Nanobody replacements against archaellum component FlaG

The target is archaellum component FlaG (FlaF/FlaG flagellin family) from Longimicrobium.

Target sequence: MKPIVLLSLAAALALAPEARAQISVVSSTIEEHQATPGASYGGTIRVRNTGAARRTAAVSAADYRFLADGRTFYETAGSTPRSNASWIRFSPAQLTLAPGEEATVAYTVSVPAGGAIRGSYWSVLLVETMDPAAVSAVRTGRIGLTPSIRYAVQLATHVGEAERRVALQGARVTGQGRAPALELDILNTGEQADRLELRVDLFNADGAPAGQRASTRGLVYPGSSIHQAFDLRGLAPGTYRAMVTVDTGSDDVFGAEYTLRI

Starting nanobody, numbered sequentially along the chain: QVQLVESGGGMVQPGGSLRLSCAASGFTFSKRFMSWVRRAPGKGPEWVSTIFFGGAFAYYADSVKGRFTISRDNAKNTLYLQMNSLKPEDTALYYCARPRDKFPSRTDFAYWGQGTQVTVSS

Modelled complex:
């Protein structure tokens, strides 16, 4: 049992969320690098014990993808087609920190030589606070369910130029009568991970401008998808034309046109 | 390098028609919004119309709506402006323009042609 039972009586008034953030990543959780085949580069991940007790964090590698429906997958490192997990070495794989203590995990990425490597490759380093009860159960052969807090630090390597492409799917108006929104999914169908700039330009039935909405999205990997909702509150009832535009960072623009009823 | 070359201007009487063309090169024409902008004597630039990269949607300034039609032929890298029911107020130098951003714009264009003169007078 964590000391949380005593903390949750007094600390539920003051300290309830602290048990979940014992060892935290305090540096960027997305690290990107443009590289050439055969190059090497390095970086660091900073972690801090924000809890009240000495704790150990474990660092491990996994592959990573996500879908527009909200699902996130952490898969066996090296198992996906564009994994860079086998290119990465890191140290240390465990850290024991006193309260308030900060430390770093250093990593090196060695990009394979050869002409077949192009586009974006990625994986994550998972930083997970080890529960002392779980460590004890493993050592004594007991099995227990112990929740742990996990941070995923994305390590993306971009090699050369490769195809940037997205598909816009499933567009619909939701929330009519209350909080209308234009919702759609955007799938990365290319070979580059891209930070997407999204915009919708709206036109009323007469063709006059009726407003615009914009969104800047984080890094979307090949084969991953995101869900986008554009707020349509404030529009008068009627028919609108919506021009959705996606900027992938290339010279090309991707987009779709929709007719909406509000 | 981006190049835009307008043609098709001339003199017409009020109520007449003209069709402007703009030849584009140096970029992927089918992947960009395109606009017509005009400059009347002694005035600043006035946005006329913008067409979406697929050609199926376009929008217009109130002053030309219903009289002008923008179109594009992506296979020929060409932008068009059909101008009907011309008025003396339409007298201007007409420019083919590409927005600076990859999004629609009425006010910010990075590339312009030299323009083609349209004069409407009796």
């Amino acid at each position: 049992m964590k000391p949380i039972v005593l903390l949750s009586l007094a600390a539920a008034l003051a300290l309830a969320p602290e048990a979940r953030a014992q060892i935290s990543v305090v540096s960027s959780t997305i690290e990107e690098h443009q590289a050439t085949p055969g190059a090497s580069y390095g970086g660091t991940i900073r972690v801090r014990n924000t809890g009240a007790a000495r704790r150990t964090a474990a660092v491990s590698a996994a592959d990573y993808r996500f879908l527009a429906d909200g699902r996130t997958f952490y898969e066996t490192a090296g198992s996906t087609p564009r994994s860079n997990a086998s290119w990465i070495r890191f140290s240390p794989a465990q850290l024991t920190l006193a309260p308030g203590e900060e430390a770093t995990v250093a990593y090196t990425v060695s990009v394979p030589a050869g002409g077949a490597i192009r586009g974006s490759y990625w994986s994550v380093l998972l930083v997970e606070t080890m529960d002392p009860a779980a460590v004890s159960a493993v050592r004594t052969g007991r099995i227990g369910l112990t929740p742990s807090i996990r941070y995923a630090v994305q390590l993306a390597t971009h090699v050369g130029e490769a195809e940037r492409r997205v598909a816009l799917q499933g567009a619909r108006v939701t929330g009519q009568g209350r909080a209308p929104a234009l919702e759609l999914d955007i799938l990365n169908t290319g070979e580059q991970a891209d930070r997407l700039e999204l915009r919708v330009d709206l036109f009323n039935a007469d063709g006059a401008p009726a407003g615009q909405r914009a969104s800047t999205r984080g890094l979307v990997y090949p084969g991953s998808s995101i869900h986008q909702a554009f707020d349509l509150r404030g529009l008068a009832p009627g028919t609108y034309r919506a021009m959705v535009t996606v900027d992938t960072g290339s010279d090309d623009v991707f987009g779709a046109e929709y007719t909406l009823r509000i | 390098q981006v190049q835009l070359v307008e043609s098709g201007g001339g003199m017409v009487q009020p109520g007449g028609s003209l069709r402007l063309s703009c030849a584009a090169s140096g970029f992927t024409f089918s992947k960009r919004f395109m606009s017509w902008v005009r400059r009347a004597p002694g005035k600043g630039p006035e946005w006329v119309s913008t067409i979406f990269f697929g050609g199926a949607f376009a929008y217009y300034a109130d002053s030309v709506k219903g009289r002008f039609t923008i179109s594009r032929d992506n296979a020929k890298n060409t932008l068009y402006l059909q101008m009907n029911s011309l008025k003396p107020e339409d007298t201007a130098l007409y420019y083919c323009a590409r927005p600076r951003d990859k999004f629609p714009s009425r006010t910010d264009f990075a590339y312009w042609g030299q323009g083609t003169q349209v004069t409407v007078s009796s």

Nothing here is measured in a lab: every structure and every effect on binding is a computed prediction.

1. The first design makes the replacements K31S and Y59D in the starting nanobody, its parent, and is predicted to destabilize binding. In the parent, K31 of CDR1 rests against target D252, and Y59 of CDR2 against target F203. Serine gives up a positive charge beside an acidic loop, and aspartate removes an aromatic ring. The design has no reliable bound model to show which matters, and the parent stays.

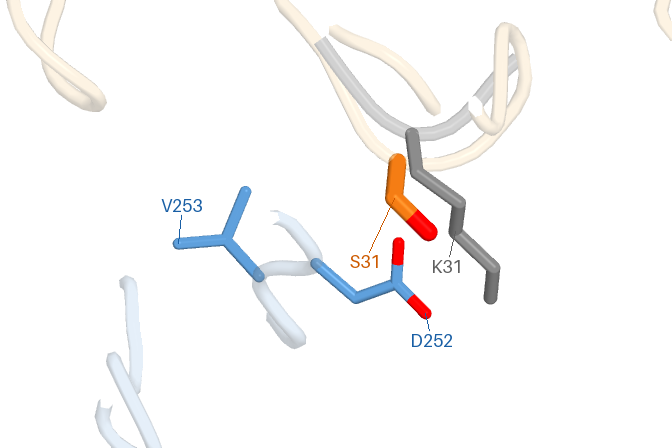
K31S beside target D252 and V253, with the old side chain in gray, the new one in orange and target residues in blue. Only one of the repeated predictions is pictured each time, with dashes for its possible hydrogen bonds; only those that persist from model to model count as bonds in the text.

2. For the K102R and P104L design, predicted affinity falls relative to the parent. In the parent's CDR3, K102 forms a salt bridge with target D247 and a hydrogen bond to the backbone of target S250, while the backbone of P104 bonds to target R199. Arginine keeps the charge, but its broader tip may not fit where lysine does. The new contacts are uncertain, so neither replacement can be singled out.

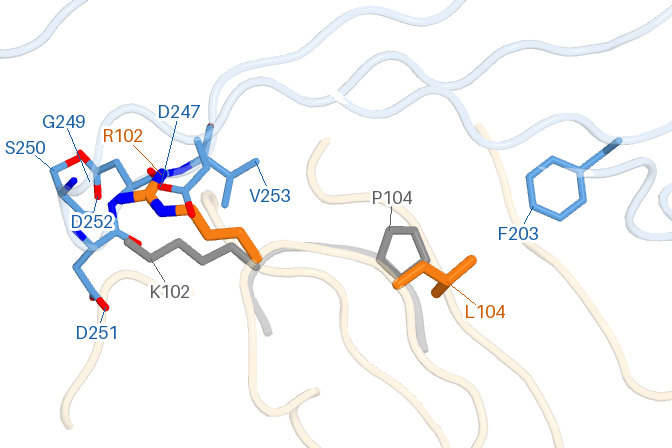
K102R and P104L overlaid on the parent's pose, with target F203, D247, S250 and D251.

3. Within the binder, F57W and P104W together decrease predicted affinity. The parent's F57, in CDR2, lies against target F203, R241, M243 and E257, and its P104 meets target D201. Two tryptophans may be more bulk than this stretch of strands accommodates, although no dependable pose shows a clash.

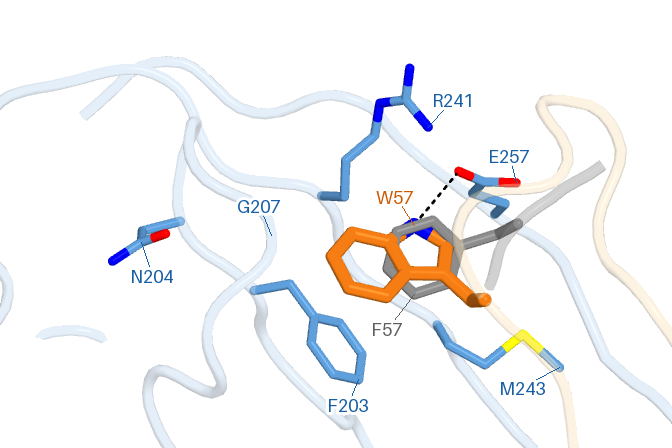
F57W with target F203, R241, M243 and E257.

4. Once K31S and A56R are in the sequence, affinity is expected to be lower. Binder A56, in CDR2, only grazes target R241 and E257, so an arginine there could meet a like charge as readily as an opposite one. Serine again removes the lysine beside target D252. Both designs containing K31S fare worse, but each has a second replacement that could be responsible.

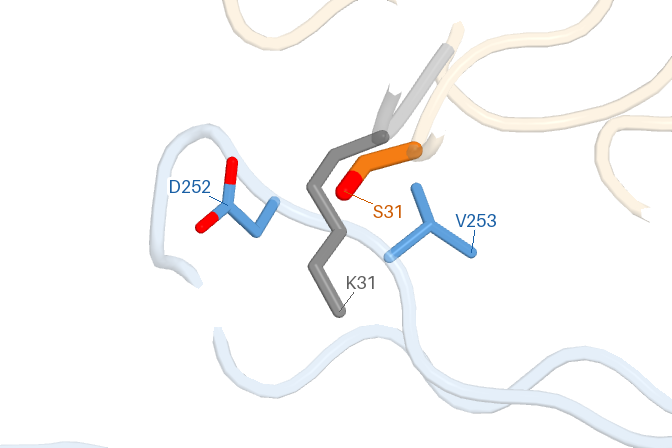
K31S near target D252 and V253.

5. The K31D, A56R, D101T and P104L design is one to drop, as it is predicted to bind worse. Binder D101, in CDR3, has no consistent target contact to lose. K31D reverses a charge next to target D252, which makes repulsion a plausible cause, though four replacements and an unresolved pose leave that an inference.

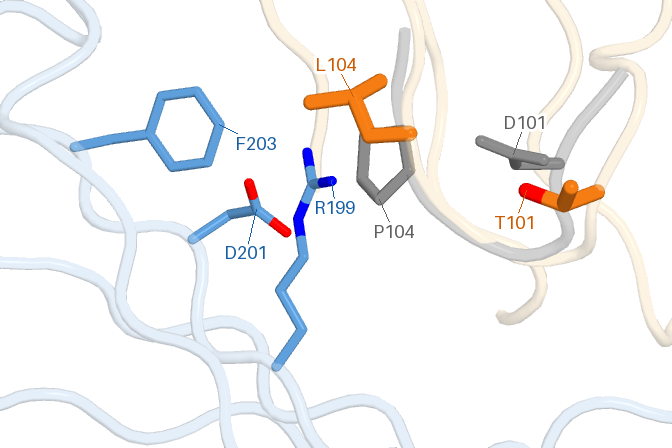
P104L and D101T overlaid on the parent's pose, with target R199, D201 and F203.

6. In the presence of F53T, F57R, K102T and P104N, modelled binding appears diminished. The parent's F53, in CDR2, covers target V253 and G255, where glycine's lack of a side chain can let a ring lie close to the strand. This design removes that ring, the F57 ring and the lysine that pairs with target D247. Lost hydrophobic surface and lost charge pairing may both contribute.

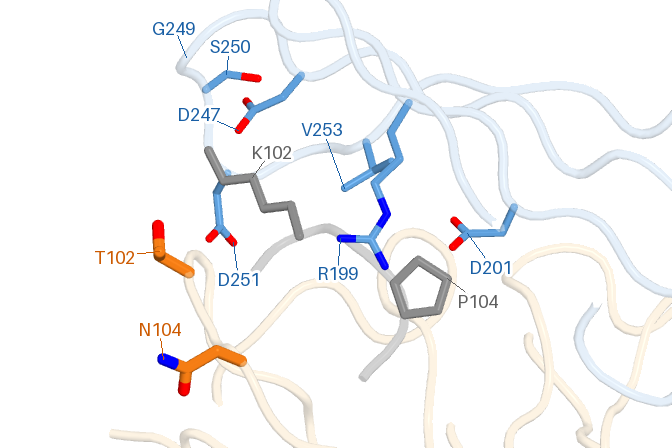
K102T and P104N placed on the parent's pose, with target R199, D201, D247 and S250.

7. The design with T28H, F33R, Y59E and K102Q is computed to be destabilizing for binding. In the parent's CDR1, T28 brushes target D252 and F33 sits on target T245. Arginine and glutamate put charges where rings met target T245 and F203, while glutamine can donate a hydrogen bond but cannot form the salt bridge to target D247. Where the new side chains settle is unclear.

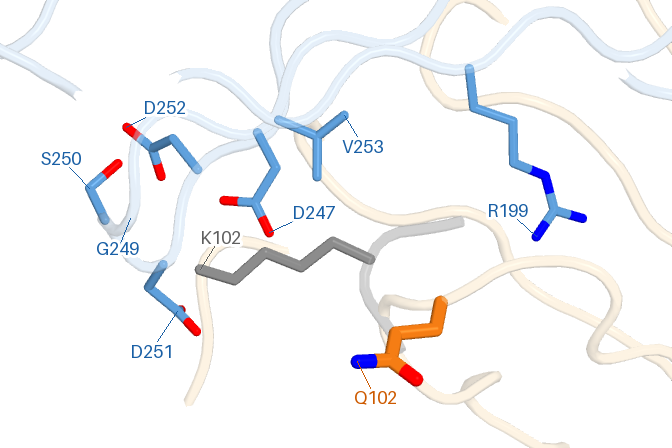
K102Q overlaid on the parent's pose, with target R199, D247, S250 and D251.

8. For F57W, Y59L, K102H and F103Y, predicted affinity drops below the parent's. Binder F103, in CDR3, lies across target E197, R199 and T245, and tyrosine adds a hydroxyl that would need room and a partner. Histidine is shorter than lysine and mostly uncharged, so it probably pairs poorly with target D247. The two CDR2 replacements may also play a part.

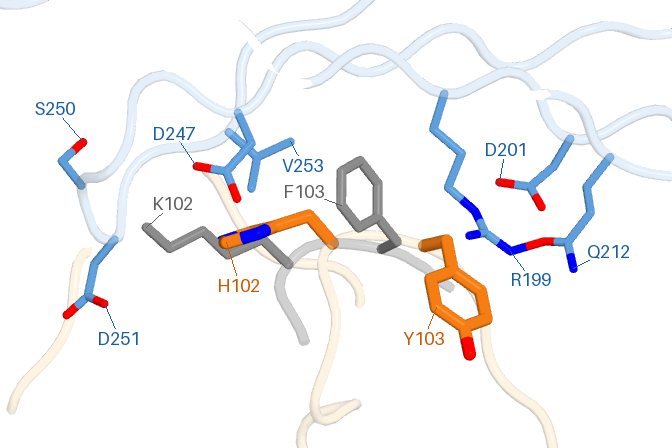
K102H and F103Y with target R199, D201, D247 and S250.

9. Introducing F57Y, A58T, K102R and R106P decreases the binder's computed affinity. A58, in CDR2, makes no lasting contact, whereas R106, in CDR3, leans on target P209. Proline removes that long side chain and restricts the loop's backbone, while tyrosine adds a polar group near target F203 and M243. Without a trustworthy pose, these effects cannot be separated from that of K102R.

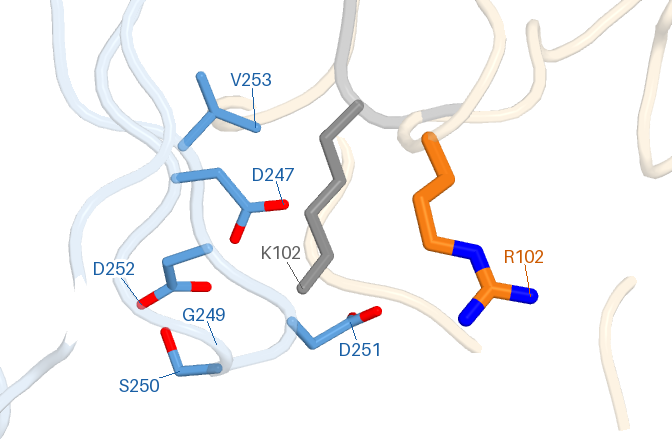
K102R placed on the parent's pose, with target D247 and G249 through V253.

10. With F53E and K102S in the sequence, expected affinity is lower. Glutamate replaces the ring over target V253 and G255, and serine lacks both the reach and the charge that lysine offers target D247. Both replacements make the binder more negative near target D251 and D252, which probably suits this acidic region badly.

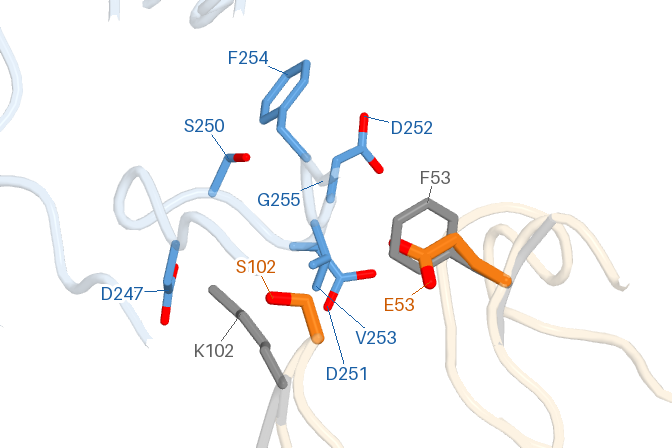
K102S and F53E overlaid on the parent's pose, with target D247, D251, V253 and G255.

11. The F53Y and F57M design is set aside, with weaker predicted binding. Both replacements are chemically modest: one adds a hydroxyl near target V253 and G255, and the other trades a flat ring for a flexible chain near target F203 and M243. No firm pose explains the loss, but CDR3 is unchanged, which suggests that at least one of these CDR2 phenylalanines matters in its own right.

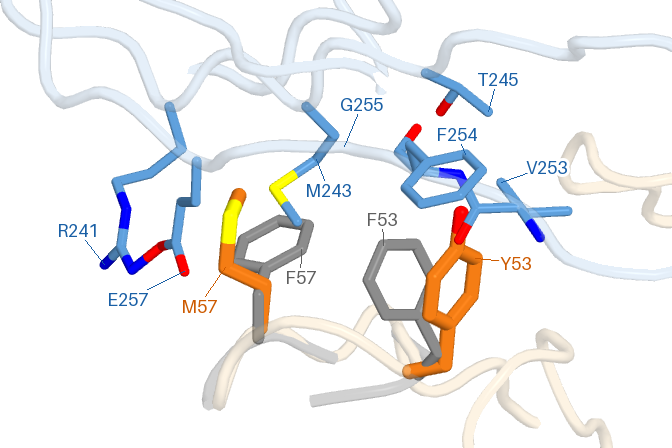
F53Y and F57M placed on the parent's pose, with target R241, M243, V253 and G255.

12. In the presence of F33S, F53Y, K102Q and F103M, binding appears reduced in the prediction. The parent's F33 and F103 both touch target T245, and this design removes both rings along with the charge facing target D247. Thinner packing at the middle of the site is a reasonable guess, though the new contacts are unknown.

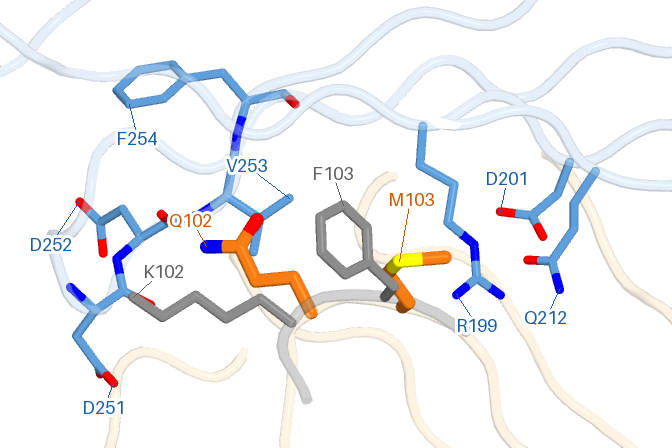
F103M and K102Q overlaid on the parent's pose, with target R199, D201, D251 and V253.

13. For K102R with R106F, the predicted verdict is less stable binding. Phenylalanine could in principle stack on target P209, but the design cannot be placed with any certainty. All three designs containing K102R fare worse, hinting that positive charge alone is not enough at target D247 and S250. None of them tests arginine by itself.

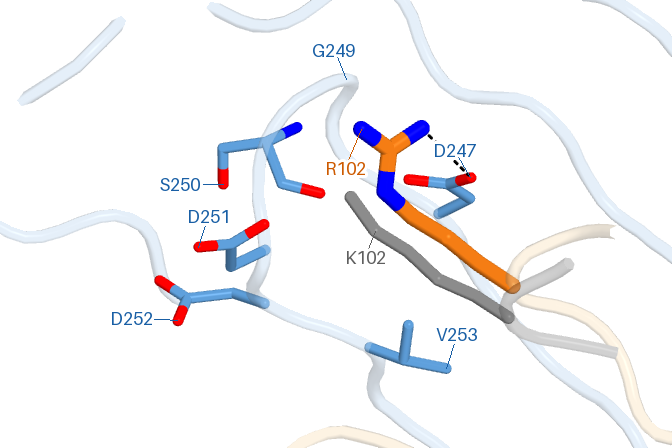
K102R with target D247, S250, D251 and V253.

14. For the F33S and P104H design, modelled affinity falls against the parent, which is still the starting nanobody. Serine probably leaves a gap over target T245, and histidine puts a polar ring where proline met target D201. The hydrogen bond to target R199 uses the binder's backbone and need not depend on proline, but whether it survives here is unresolved.

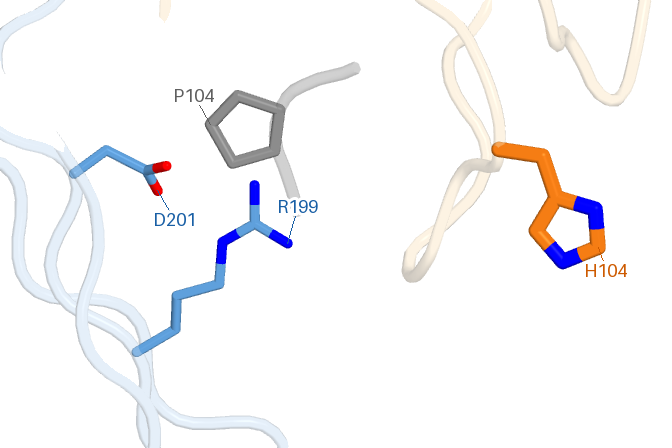
P104H placed on the parent's pose, with target R199 and D201.

15. Within the binder, T28N, G54T, A56Q and Y59D greatly increase predicted affinity, and all four carry forward into a new parent. In CDR2, G54 has no steady contact, whereas T54 hydrogen-bonds to target E257, a natural pairing of hydroxyl and carboxylate. N28 still only grazes target D252, as Q56 does target R241 and E257, and D59 keeps the contact with target F203. Elsewhere, binder R98 gains a salt bridge to target D251, and binder F57 loses touch with target E257. The new polar links may explain the gain, but no replacement is isolated. Y59D, also present in design 1, is evidently tolerated in this company.

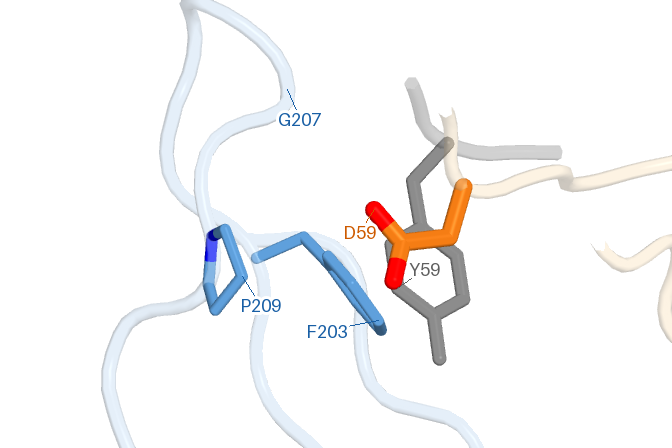
Y59D with target F203, G207 and P209.

16. Once F33Y and P104L are added to the new parent, affinity is predicted to be much higher, and both are kept. Where F33 simply rests on target T245, Y33 forms a hydrogen bond to it. L104 retains the backbone bond to target R199 and the contact with target D201, and also reaches target F203, a good hydrophobic partner for leucine. Binder F52 leaves target F203 and gains contacts with target A256 and E257. Either replacement could drive the improvement. P104L also appears in designs 2 and 5, so those losses may stem from its companions or from the different parent.

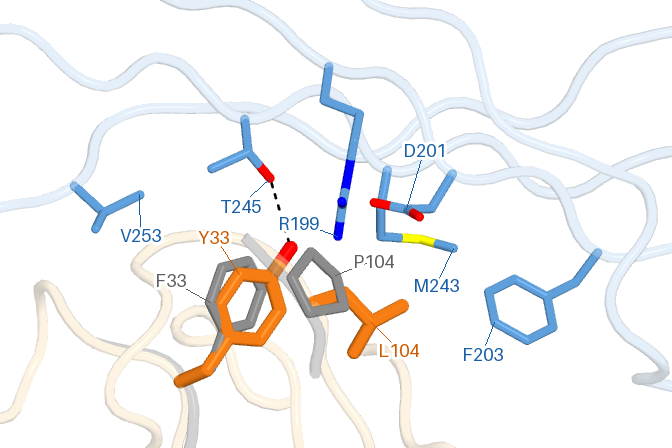
P104L and F33Y with target R199, D201, F203 and T245.

Design 16 is the best overall, with far better predicted binding than the start. It carries T28N, F33Y, G54T, A56Q, Y59D and P104L.

Final sequence: QVQLVESGGGMVQPGGSLRLSCAASGFNFSKRYMSWVRRAPGKGPEWVSTIFFTGQFADYADSVKGRFTISRDNAKNTLYLQMNSLKPEDTALYYCARPRDKFLSRTDFAYWGQGTQVTVSS

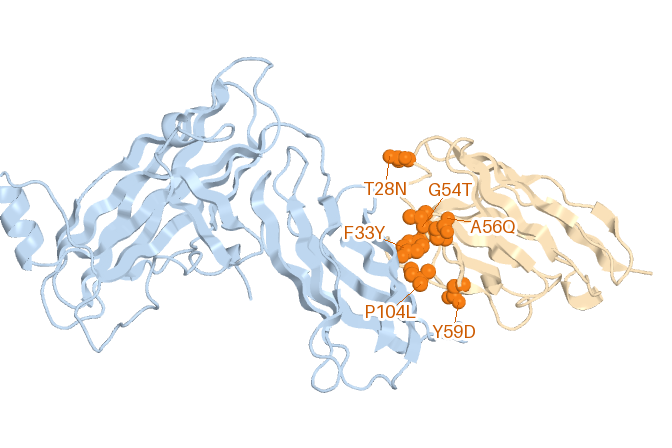
The whole final complex, with the target in pale blue, the binder in pale orange and side chains that differ from the start as orange spheres.

The predictions favor a binder that covers the target's strands with aromatic and hydrophobic side chains. In the final model, binder F52, F53 and F57 spread over target F203, M243 and V253 through E257, and binder F103 lies across target E197, R199 and T245. Tyrosine at binder position 33 and leucine at 104 are favored as a pair, adding a hydrogen bond and extending the packing.

The target's acidic loop favors positive partners: binder K102 pairs with target D247, binder R32 and R98 with target D251, and binder K31 lies against target D252. Polar side chains at binder positions 28, 54, 56 and 59 are favored as a set. The backbone of Q56 bonds to target R241 in the final model, although the T54 bond to target E257 is not among that model's firm contacts.

The predictions argue against stripping the rings from binder positions 33, 53, 57 and 103, placing acidic residues at 31 or 53, and replacing K102, even with arginine. Each of these cautions rests on designs with several replacements at once.